# Questions about a nanobody against a bacterial DUF302 protein

The target, a bacterial DUF302 domain-containing protein: MNRNEDLYCVESEKSVAQFVADFAEVVKKNDFVVNNYDTMNMKETFRAHGGTVPDEFDLHMMQVCKPTKADGSLTMNPERAIFMPKFVMVFSKDGKTQVRYLSYSADDIAAFVLDDPKFSESVGQTFVKIRSMIDEVK

The starting nanobody: EVQLVESGGGLVQPGRSLTLSCAASGFTIDDYLMGWYRQAPGKQRELVAAIEDDRTYYADSVKGRFTISRDNAKNSIYLQMNSLRPEDTALYYCAASEDYDGGPQYWGQGTQVTVSS

Folding the sequences together gives this model.
Amino acid sequence: MNRNEDLYCVESEKSVAQFVADFAEVVKKNDFVVNNYDTMNMKETFRAHGGTVPDEFDLHMMQVCKPTKADGSLTMNPERAIFMPKFVMVFSKDGKTQVRYLSYSADDIAAFVLDDPKFSESVGQTFVKIRSMIDEVK
Amino acid sequence: EVQLVESGGGLVQPGRSLTLSCAASGFTIDDYLMGWYRQAPGKQRELVAAIEDDRTYYADSVKGRFTISRDNAKNSIYLQMNSLRPEDTALYYCAASEDYDGGPQYWGQGTQVTVSS
Repeated sequence: MNRNEDLYCVESEKSVAQFVADFAEVVKKNDFVVNNYDTMNMKETFRAHGGTVPDEFDLHMMQVCKPTKADGSLTMNPERAIFMPKFVMVFSKDGKTQVRYLSYSADDIAAFVLDDPKFSESVGQTFVKIRSMIDEVK
Repeated sequence: EVQLVESGGGLVQPGRSLTLSCAASGFTIDDYLMGWYRQAPGKQRELVAAIEDDRTYYADSVKGRFTISRDNAKNSIYLQMNSLRPEDTALYYCAASEDYDGGPQYWGQGTQVTVSS
């Protein structure tokens, strides 16, 4: 793994709330969904489960998924599962909105999910697509 | 320009056999996860069988009775259905997936299979 290649870092002049709203719309426009929309706001989620965070804490953990079920793909090879969760992190730090997205090349995926080049190429393209959706919003 | 066309459905008695065909155009099936799904009245569409390279999958309810195959020269997949039961009655769909982190992007219009005395 290489931090400079694998960790996508973006800073935005939008508020966290505005970035999240705009990103959710771009995700929907591109035929993806935010699967955890009701629980992605981590301040609210921690407080709902007995946790505490400061009022200025603002972190959204947005799970970006295809809207269709991958039952066929995962049934054919369950080793694929380690690359199915896709999370875009949006948070406030030092008065600025920060976006973080950990994603991998097709070659990196192929190093972990062996003998499955069609999966590695397909999901590698999805990771690139998610970065482009972040760019559209920033 | 992508099209999947199912054929071979019909009305058959329990215990009989049918072969479904799905002809693809606008893409080469070699590069896709190909599958047969079915939807019975009032039920969710379910995966019945799938084929990807030299791997196959069968739902437990059809294992040993149904066989998926493909013919790359005809750009087609098939479902051989043996020992048919009334519970196999459904609309059968051919489907193709290129997004291995999601479900099928392309669907046929379906062919009806009815198993009844």

The site is largely helical. Target Met76, Met84 and Phe119 offer hydrophobic surface, Lys66, Arg80, Lys86 and Lys118 bring positive charge, and Asp116 adds negative charge. The binder reaches it with all three binding loops, CDR1 to CDR3.

Every structure and binding effect described here is predicted by computation rather than measured. Numbering is sequential along each chain, not by an antibody scheme. Each mutant is built on, and compared with, the current lead, the best design so far.

## G102F

Is G102F harmful or helpful to the complex?

Neither; it is predicted to be roughly neutral. Binder Gly102 in CDR3 only grazes the target, whereas phenylalanine lies against target Phe32, Cys65, Lys66 and Thr126. Binder Asp101 loses its salt bridge to Lys66, which may cancel the added packing. The starting design remains the lead.

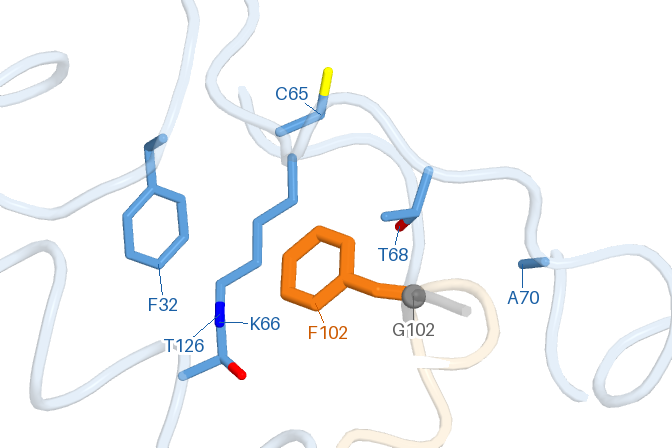
G102F near target Phe32, Cys65, Lys66 and Thr126, with the old side chain gray, the new one orange and target residues blue. Here and below, any dashes link polar atoms that lie close in one sampled model; the text goes by what most predictions agree on, which may be fewer bonds.

## T56S, Y57N and E98K

How would T56S, Y57N and E98K change the binder's engagement with the target?

They strengthen predicted engagement, and this mutant becomes the current lead. In CDR2, Asn57 keeps tyrosine's contact with target Thr75 and adds a hydrogen bond to its backbone, while position 56 still just brushes target Met76. In CDR3, Lys98 retains a backbone hydrogen bond to target Ser122. No single mutation can take the credit.

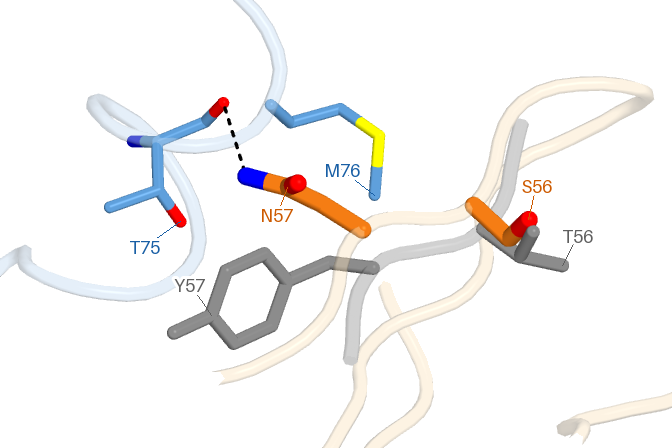
Y57N and T56S beside target Thr75 and Met76.

## D53Y and K98L

What's the effect of D53Y with K98L on binding?

Positive, as predicted, and both mutations carry forward. Binder Asp53 in CDR2 forms a salt bridge with target Lys118. Tyrosine instead spreads across target Asp116, Pro117 and Lys118, hydrogen bonding to Asp116 and the Lys118 backbone, while binder Asp30 takes over the salt bridge. Leu98 in CDR3 barely reaches target Ser122. The ring's broader contact plausibly explains the gain, though it is not tested alone.

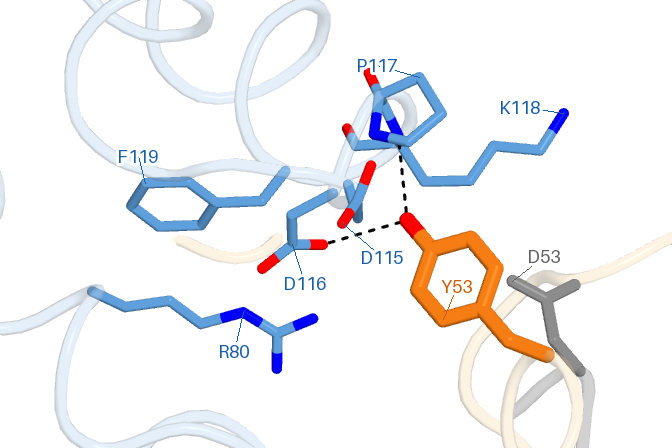
D53Y beside target Asp116, Pro117 and Lys118.

## Y53V, G102H and G103A

Is the Y53V, G102H and G103A mutant better, worse or the same as the current lead?

Far worse in predicted binding, with no reliable placement on the target. Valine cannot supply the side-chain hydrogen bonds of binder Tyr53. Replacing both CDR3 glycines may also strain the loop where Gly103 bonds through its backbone to target Thr68 and Lys69.

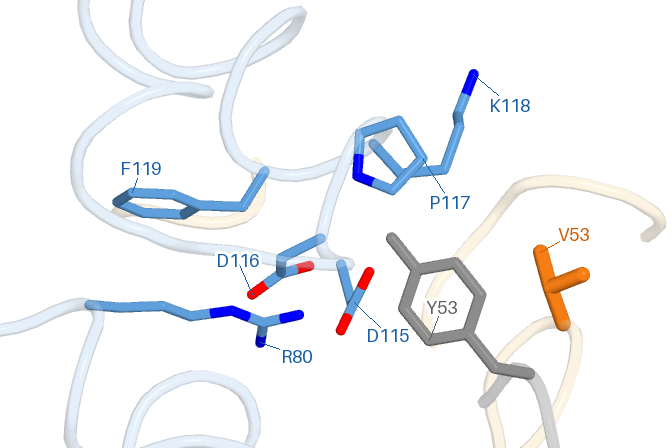
Y53V with target Asp116, Pro117 and Lys118.

## A50R and G103I

What do A50R and G103I do to the strength of the complex?

They are predicted to weaken it greatly, leaving the binding geometry uncertain. In the lead, small Ala50 in CDR2 just reaches target Met76, and Gly103 runs alongside target Thr68 and Lys69. A long, charged arginine or a branched isoleucine may not fit these spaces.

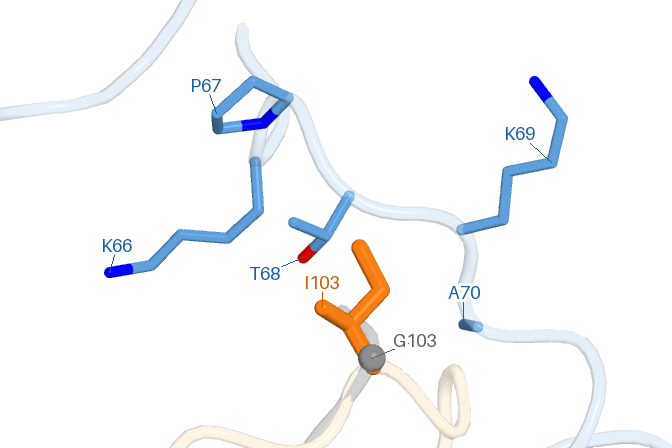
G103I overlaid on the lead's pose, near target Thr68, Lys69 and Ala70.

## Y53D, S56T and Q105D

Are Y53D, S56T and Q105D likely to harm binding?

Yes, the predicted harm is large. Binder Asp53 regains its salt bridge to target Lys118 but gives up the ring's packing and hydrogen bonds, and binder Tyr32 loses contact with that lysine. Position 56 stays marginal and position 105 in CDR3 has no stable contact, so suspicion falls mainly on Y53D.

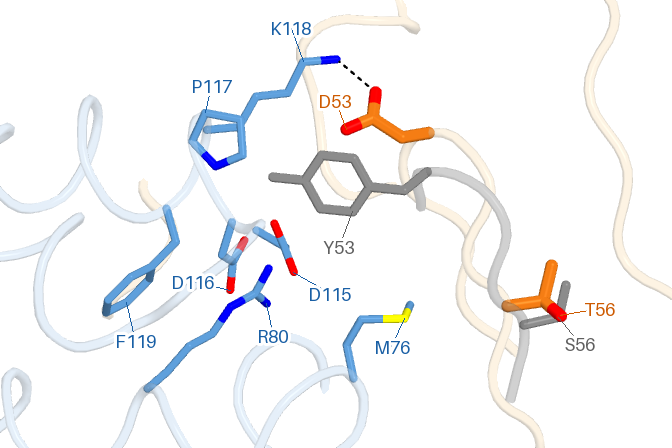
Y53D and S56T with target Met76, Asp116 and Lys118.

## D30S and Y53D

Is D30S with Y53D harmful or helpful to the complex?

Very harmful, by prediction. In CDR1, Ser30 offers target Lys118 a backbone hydrogen bond in place of aspartate's packing and salt bridge. Binder Asp53 pairs with the lysine instead, but that apparently cannot make up for the lost aromatic surface.

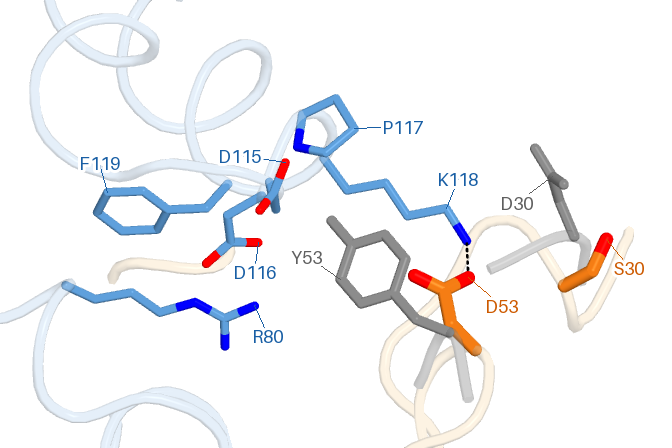
Y53D and D30S around target Asp116, Pro117 and Lys118.

## N57Y

How would N57Y change engagement with the target?

It leaves predicted engagement about the same, so Asn57 stays. Tyrosine at this CDR2 position rests on target Thr75 and Met76, which asparagine only skims in the current lead, but binder Arg55 loses its Met76 contact. The position seems to tolerate either residue.

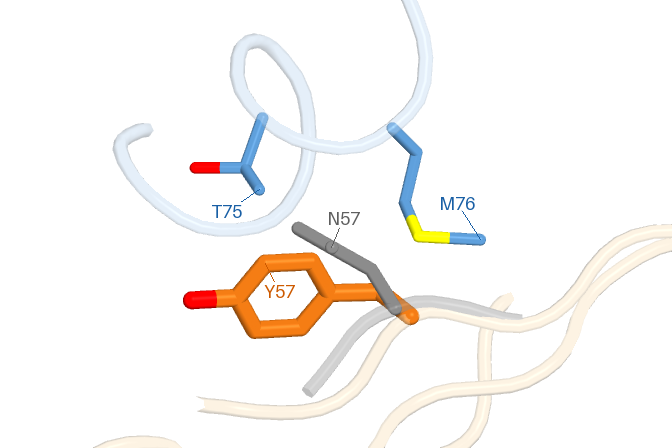
N57Y beside target Thr75 and Met76.

## E52D and D101A

What's the effect of E52D with D101A on binding?

Strongly negative in the model. The shorter Asp52 in CDR2 still touches target Met76 and pairs with target Arg80. Ala101 in CDR3 contacts target Met84 but forfeits aspartate's salt bridge to target Lys86 and hydrogen bond to target Thr126. That polar loss is the likelier cause, although contacts around target Lys118 also shift.

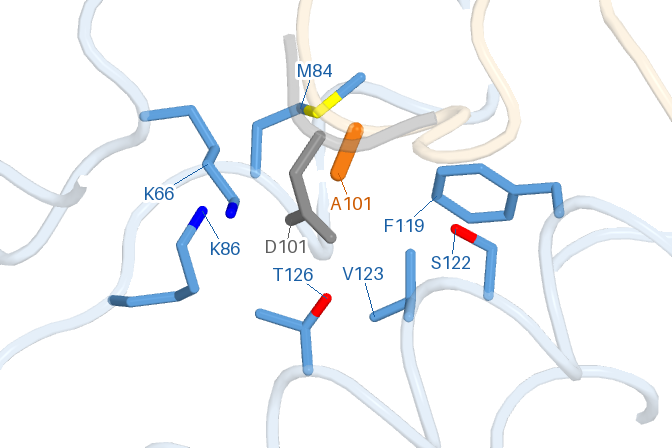
D101A among target Met84, Lys86 and Thr126.

## D30S and D31P

Is the D30S and D31P mutant better, worse or the same as the current lead?

Worse for predicted binding. Both CDR1 aspartates lean on target Lys118 in the lead. Pro31 keeps that contact, but Ser30 has no lasting hold on the target, suggesting that the missing charge pair matters.

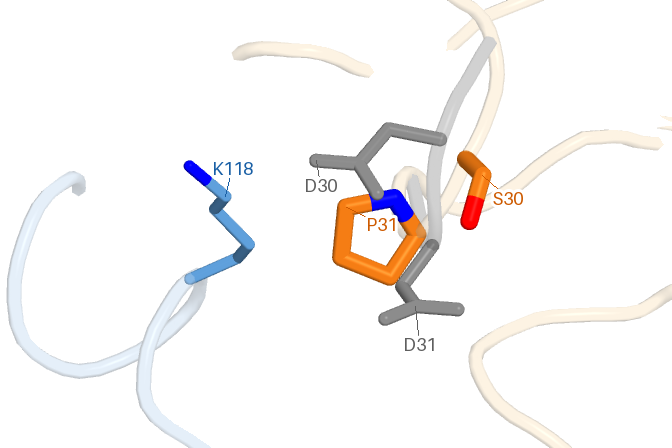
D31P and D30S beside target Lys118.

## D30E and Y100M

What do D30E and Y100M do to the strength of the complex?

They weaken the modelled complex sharply. Binder Glu30 keeps its charge but loses the salt bridge to target Lys118, perhaps because it is too long. In CDR3, Met100 still meets target Lys118 and Phe119 but lacks tyrosine's packing against Arg80 and Ser122. A flexible chain may fill this space less well than a flat ring.

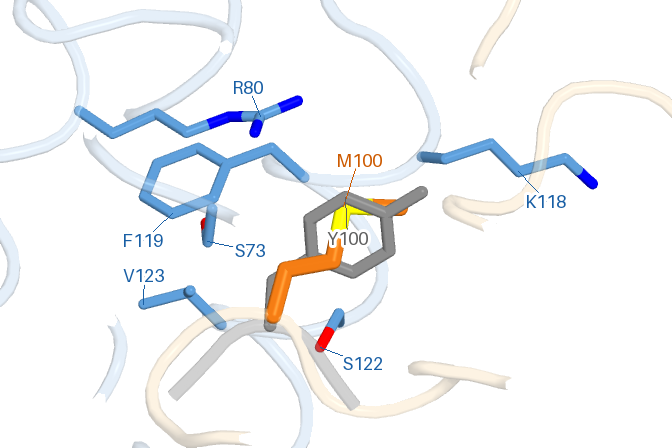
Y100M among target Arg80, Lys118, Phe119 and Ser122.

## Y53D, Y100D and D101Y

Are Y53D, Y100D and D101Y likely to harm binding?

Yes, severe harm is predicted, and no dependable complex emerges to inspect. The binder loses the rings that flank target Lys118, along with the acid that pairs with target Lys86. Any of these losses could contribute.

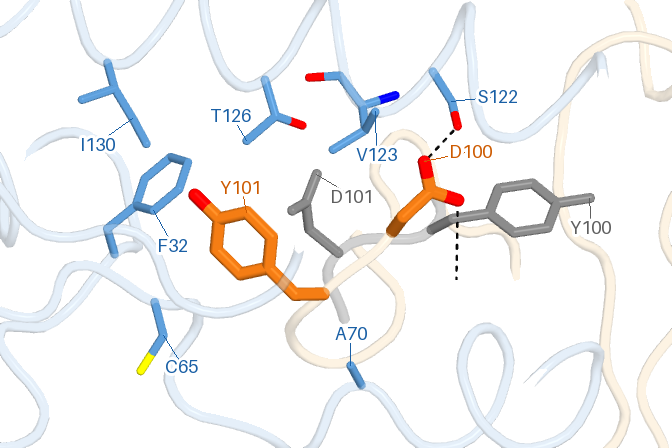
Y100D and D101Y with target Phe32, Ser122, Val123 and Thr126.

## D30S and S56T

Is D30S with S56T harmful or helpful to the complex?

It is predicted to be very harmful. Binder Ser30 again loses the salt bridge to target Lys118, and binder Tyr32 also leaves that lysine. Thr56 in CDR2, like serine, hardly touches target Met76. The contacts do not clearly explain why the drop exceeds that of D30S with D31P.

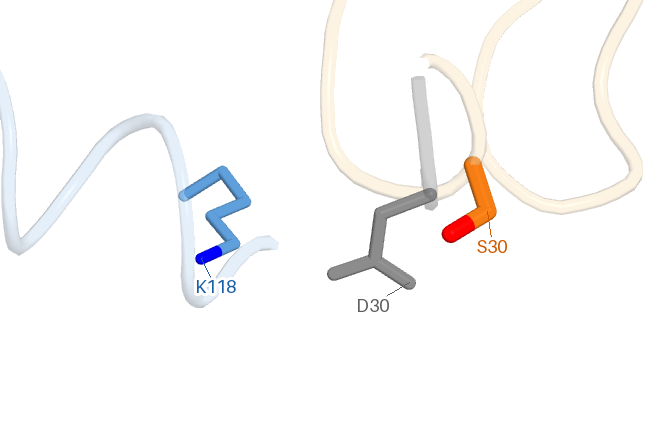
D30S beside target Lys118.

## D31P and Y53D

How would D31P and Y53D change engagement with the target?

They greatly weaken predicted engagement. Binder Asp53 pairs with target Lys118 but no longer covers Asp116 and Pro117. In CDR1, Pro31 scarcely reaches the lysine, Asp30 loses its salt bridge and Tyr32 its packing. The pattern recurs with Y53D, suggesting that the ring also helps position CDR1.

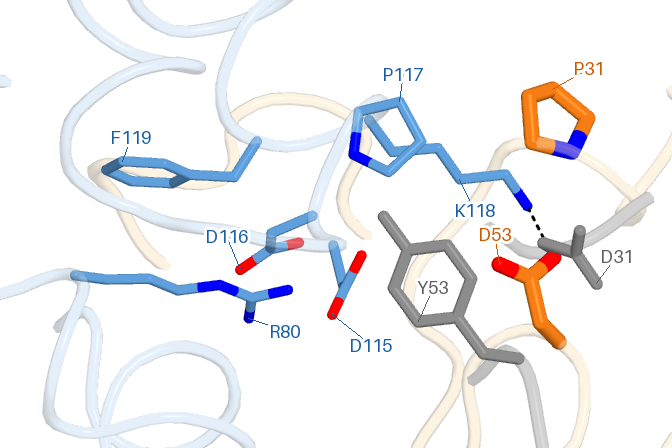
Y53D and D31P near target Asp116, Pro117 and Lys118.

## D99E and Y100F

What's the effect of D99E with Y100F on binding?

Negative, according to the prediction. Both CDR3 mutations are conservative: Glu99 preserves the salt bridge to target Lys66, and Phe100 still sits against target Arg80, Lys118 and Phe119. Packing against target Ser122 disappears, but binder Asp101 gains contacts, so the cause is unclear.

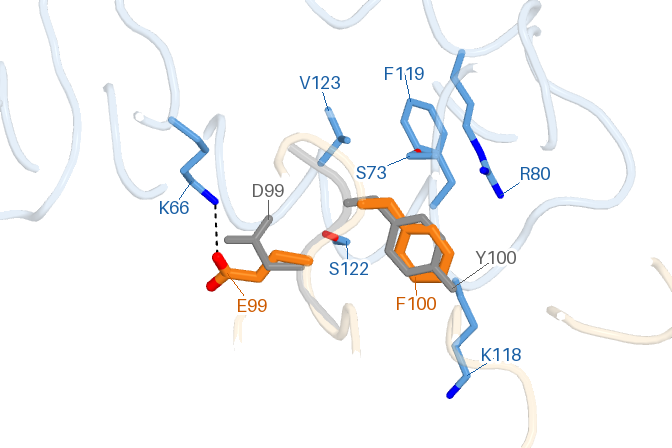
Y100F and D99E with target Lys66, Arg80, Phe119 and Ser122.

## S97T

Is the S97T mutant better, worse or the same as the current lead?

Better in predicted binding, and it becomes the current lead. Neither serine nor threonine at this CDR3 position makes a stable target contact, so the interface offers no explanation. Threonine's branched side chain might steady the base of the loop.

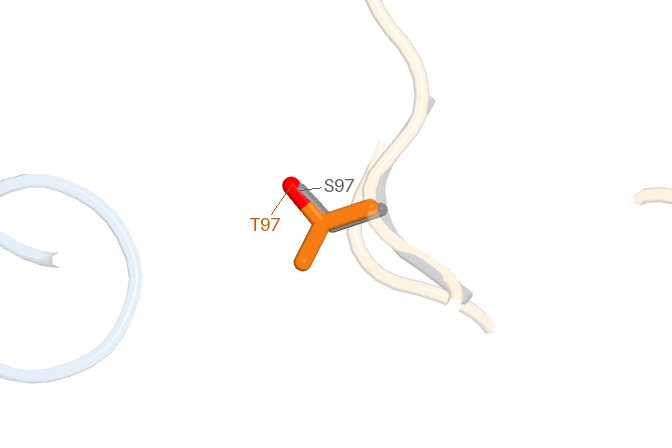
S97T, with no target residue close enough to draw.

## E52Y and D99T

What do E52Y and D99T do to the strength of the complex?

They are predicted to weaken it greatly, and the binder finds no convincing position. The mutations remove the acids that pair with target Arg80 and Lys66, respectively. Lost charge pairing is a plausible cause, and a bulky tyrosine may also crowd CDR2 against target Met76.

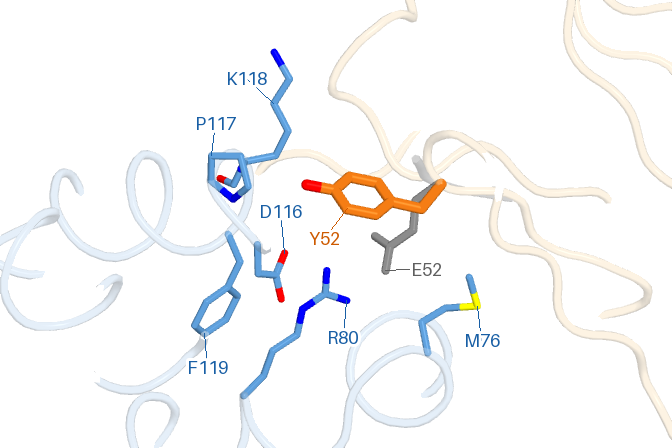
E52Y overlaid on the lead's pose, near target Met76, Arg80 and Asp116.

## L33Y and Y100F

Are L33Y and Y100F likely to harm binding?

Yes, a large loss is predicted. In CDR1, Leu33 rests on target Ser73 and Met76, whereas the larger tyrosine meets Gly72 and Met76. Binder Arg55 loses both its Met76 contact and its salt bridge to target Asp116. Binder Phe100 keeps tyrosine's contacts, which points toward crowding at position 33, though the missing hydroxyl may also count.

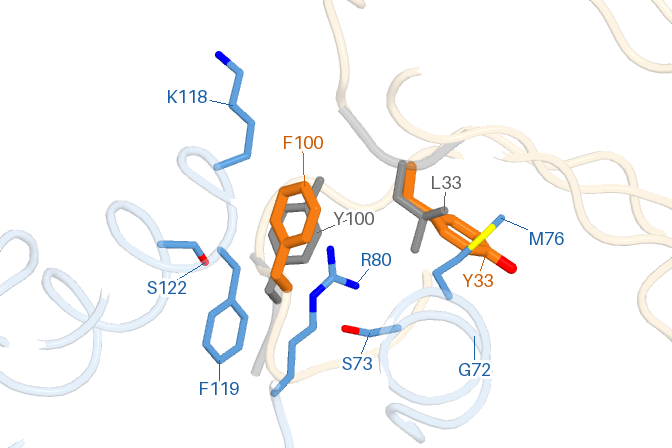
Y100F and L33Y with target Gly72, Ser73, Met76 and Arg80.

## What does this target want from a binder?

The best design overall is the S97T mutant: EVQLVESGGGLVQPGRSLTLSCAASGFTIDDYLMGWYRQAPGKQRELVAAIEYDRSNYADSVKGRFTISRDNAKNSIYLQMNSLRPEDTALYYCAATLDYDGGPQYWGQGTQVTVSS

It differs from the start by D53Y, T56S, Y57N, S97T and E98L. Its predicted binding is far better, and its interface is modelled with confidence.

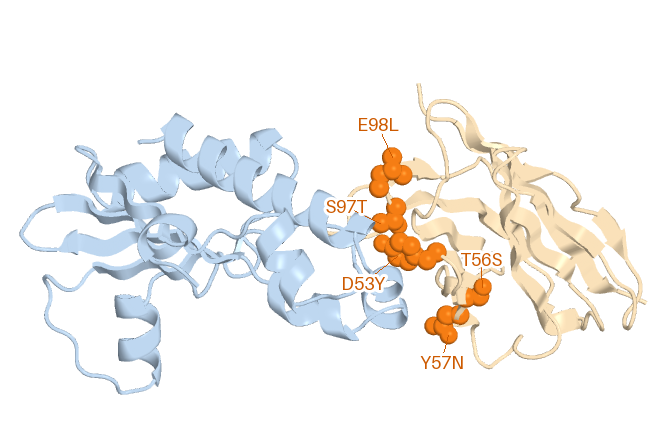
The final complex, with the target pale blue, the binder pale orange and side chains that differ from the start as orange spheres.

The predictions favor surrounding target Lys118 with aromatic rings and a short acid. Binder Tyr53 covers target Asp116 through Lys118, binder Tyr100 lies against target Arg80, Lys118, Phe119 and Ser122, and binder Asp30 supplies the salt bridge. Every mutant that replaces one of these fares worse, although always alongside other mutations.

They also favor acids opposite the other positive charges: binder Glu52, Asp99 and Asp101 face target Arg80, Lys66 and Lys86, respectively. Modest hydrophobic side chains, binder Leu33 and Ala50, appear to suit target Met76, and binder Gly103 lets CDR3 bond closely to target Thr68 and Lys69. Threonine is preferred to serine at binder position 97, while positions 57 and 102 each accept an aromatic ring without clear gain.

The models argue against trading the binder's Tyr53 or Tyr100 for smaller residues, removing or resizing its paired acids, and adding bulk at positions 33, 50 or 103. Because these warnings come from combined mutations, each is an inference about the individual position.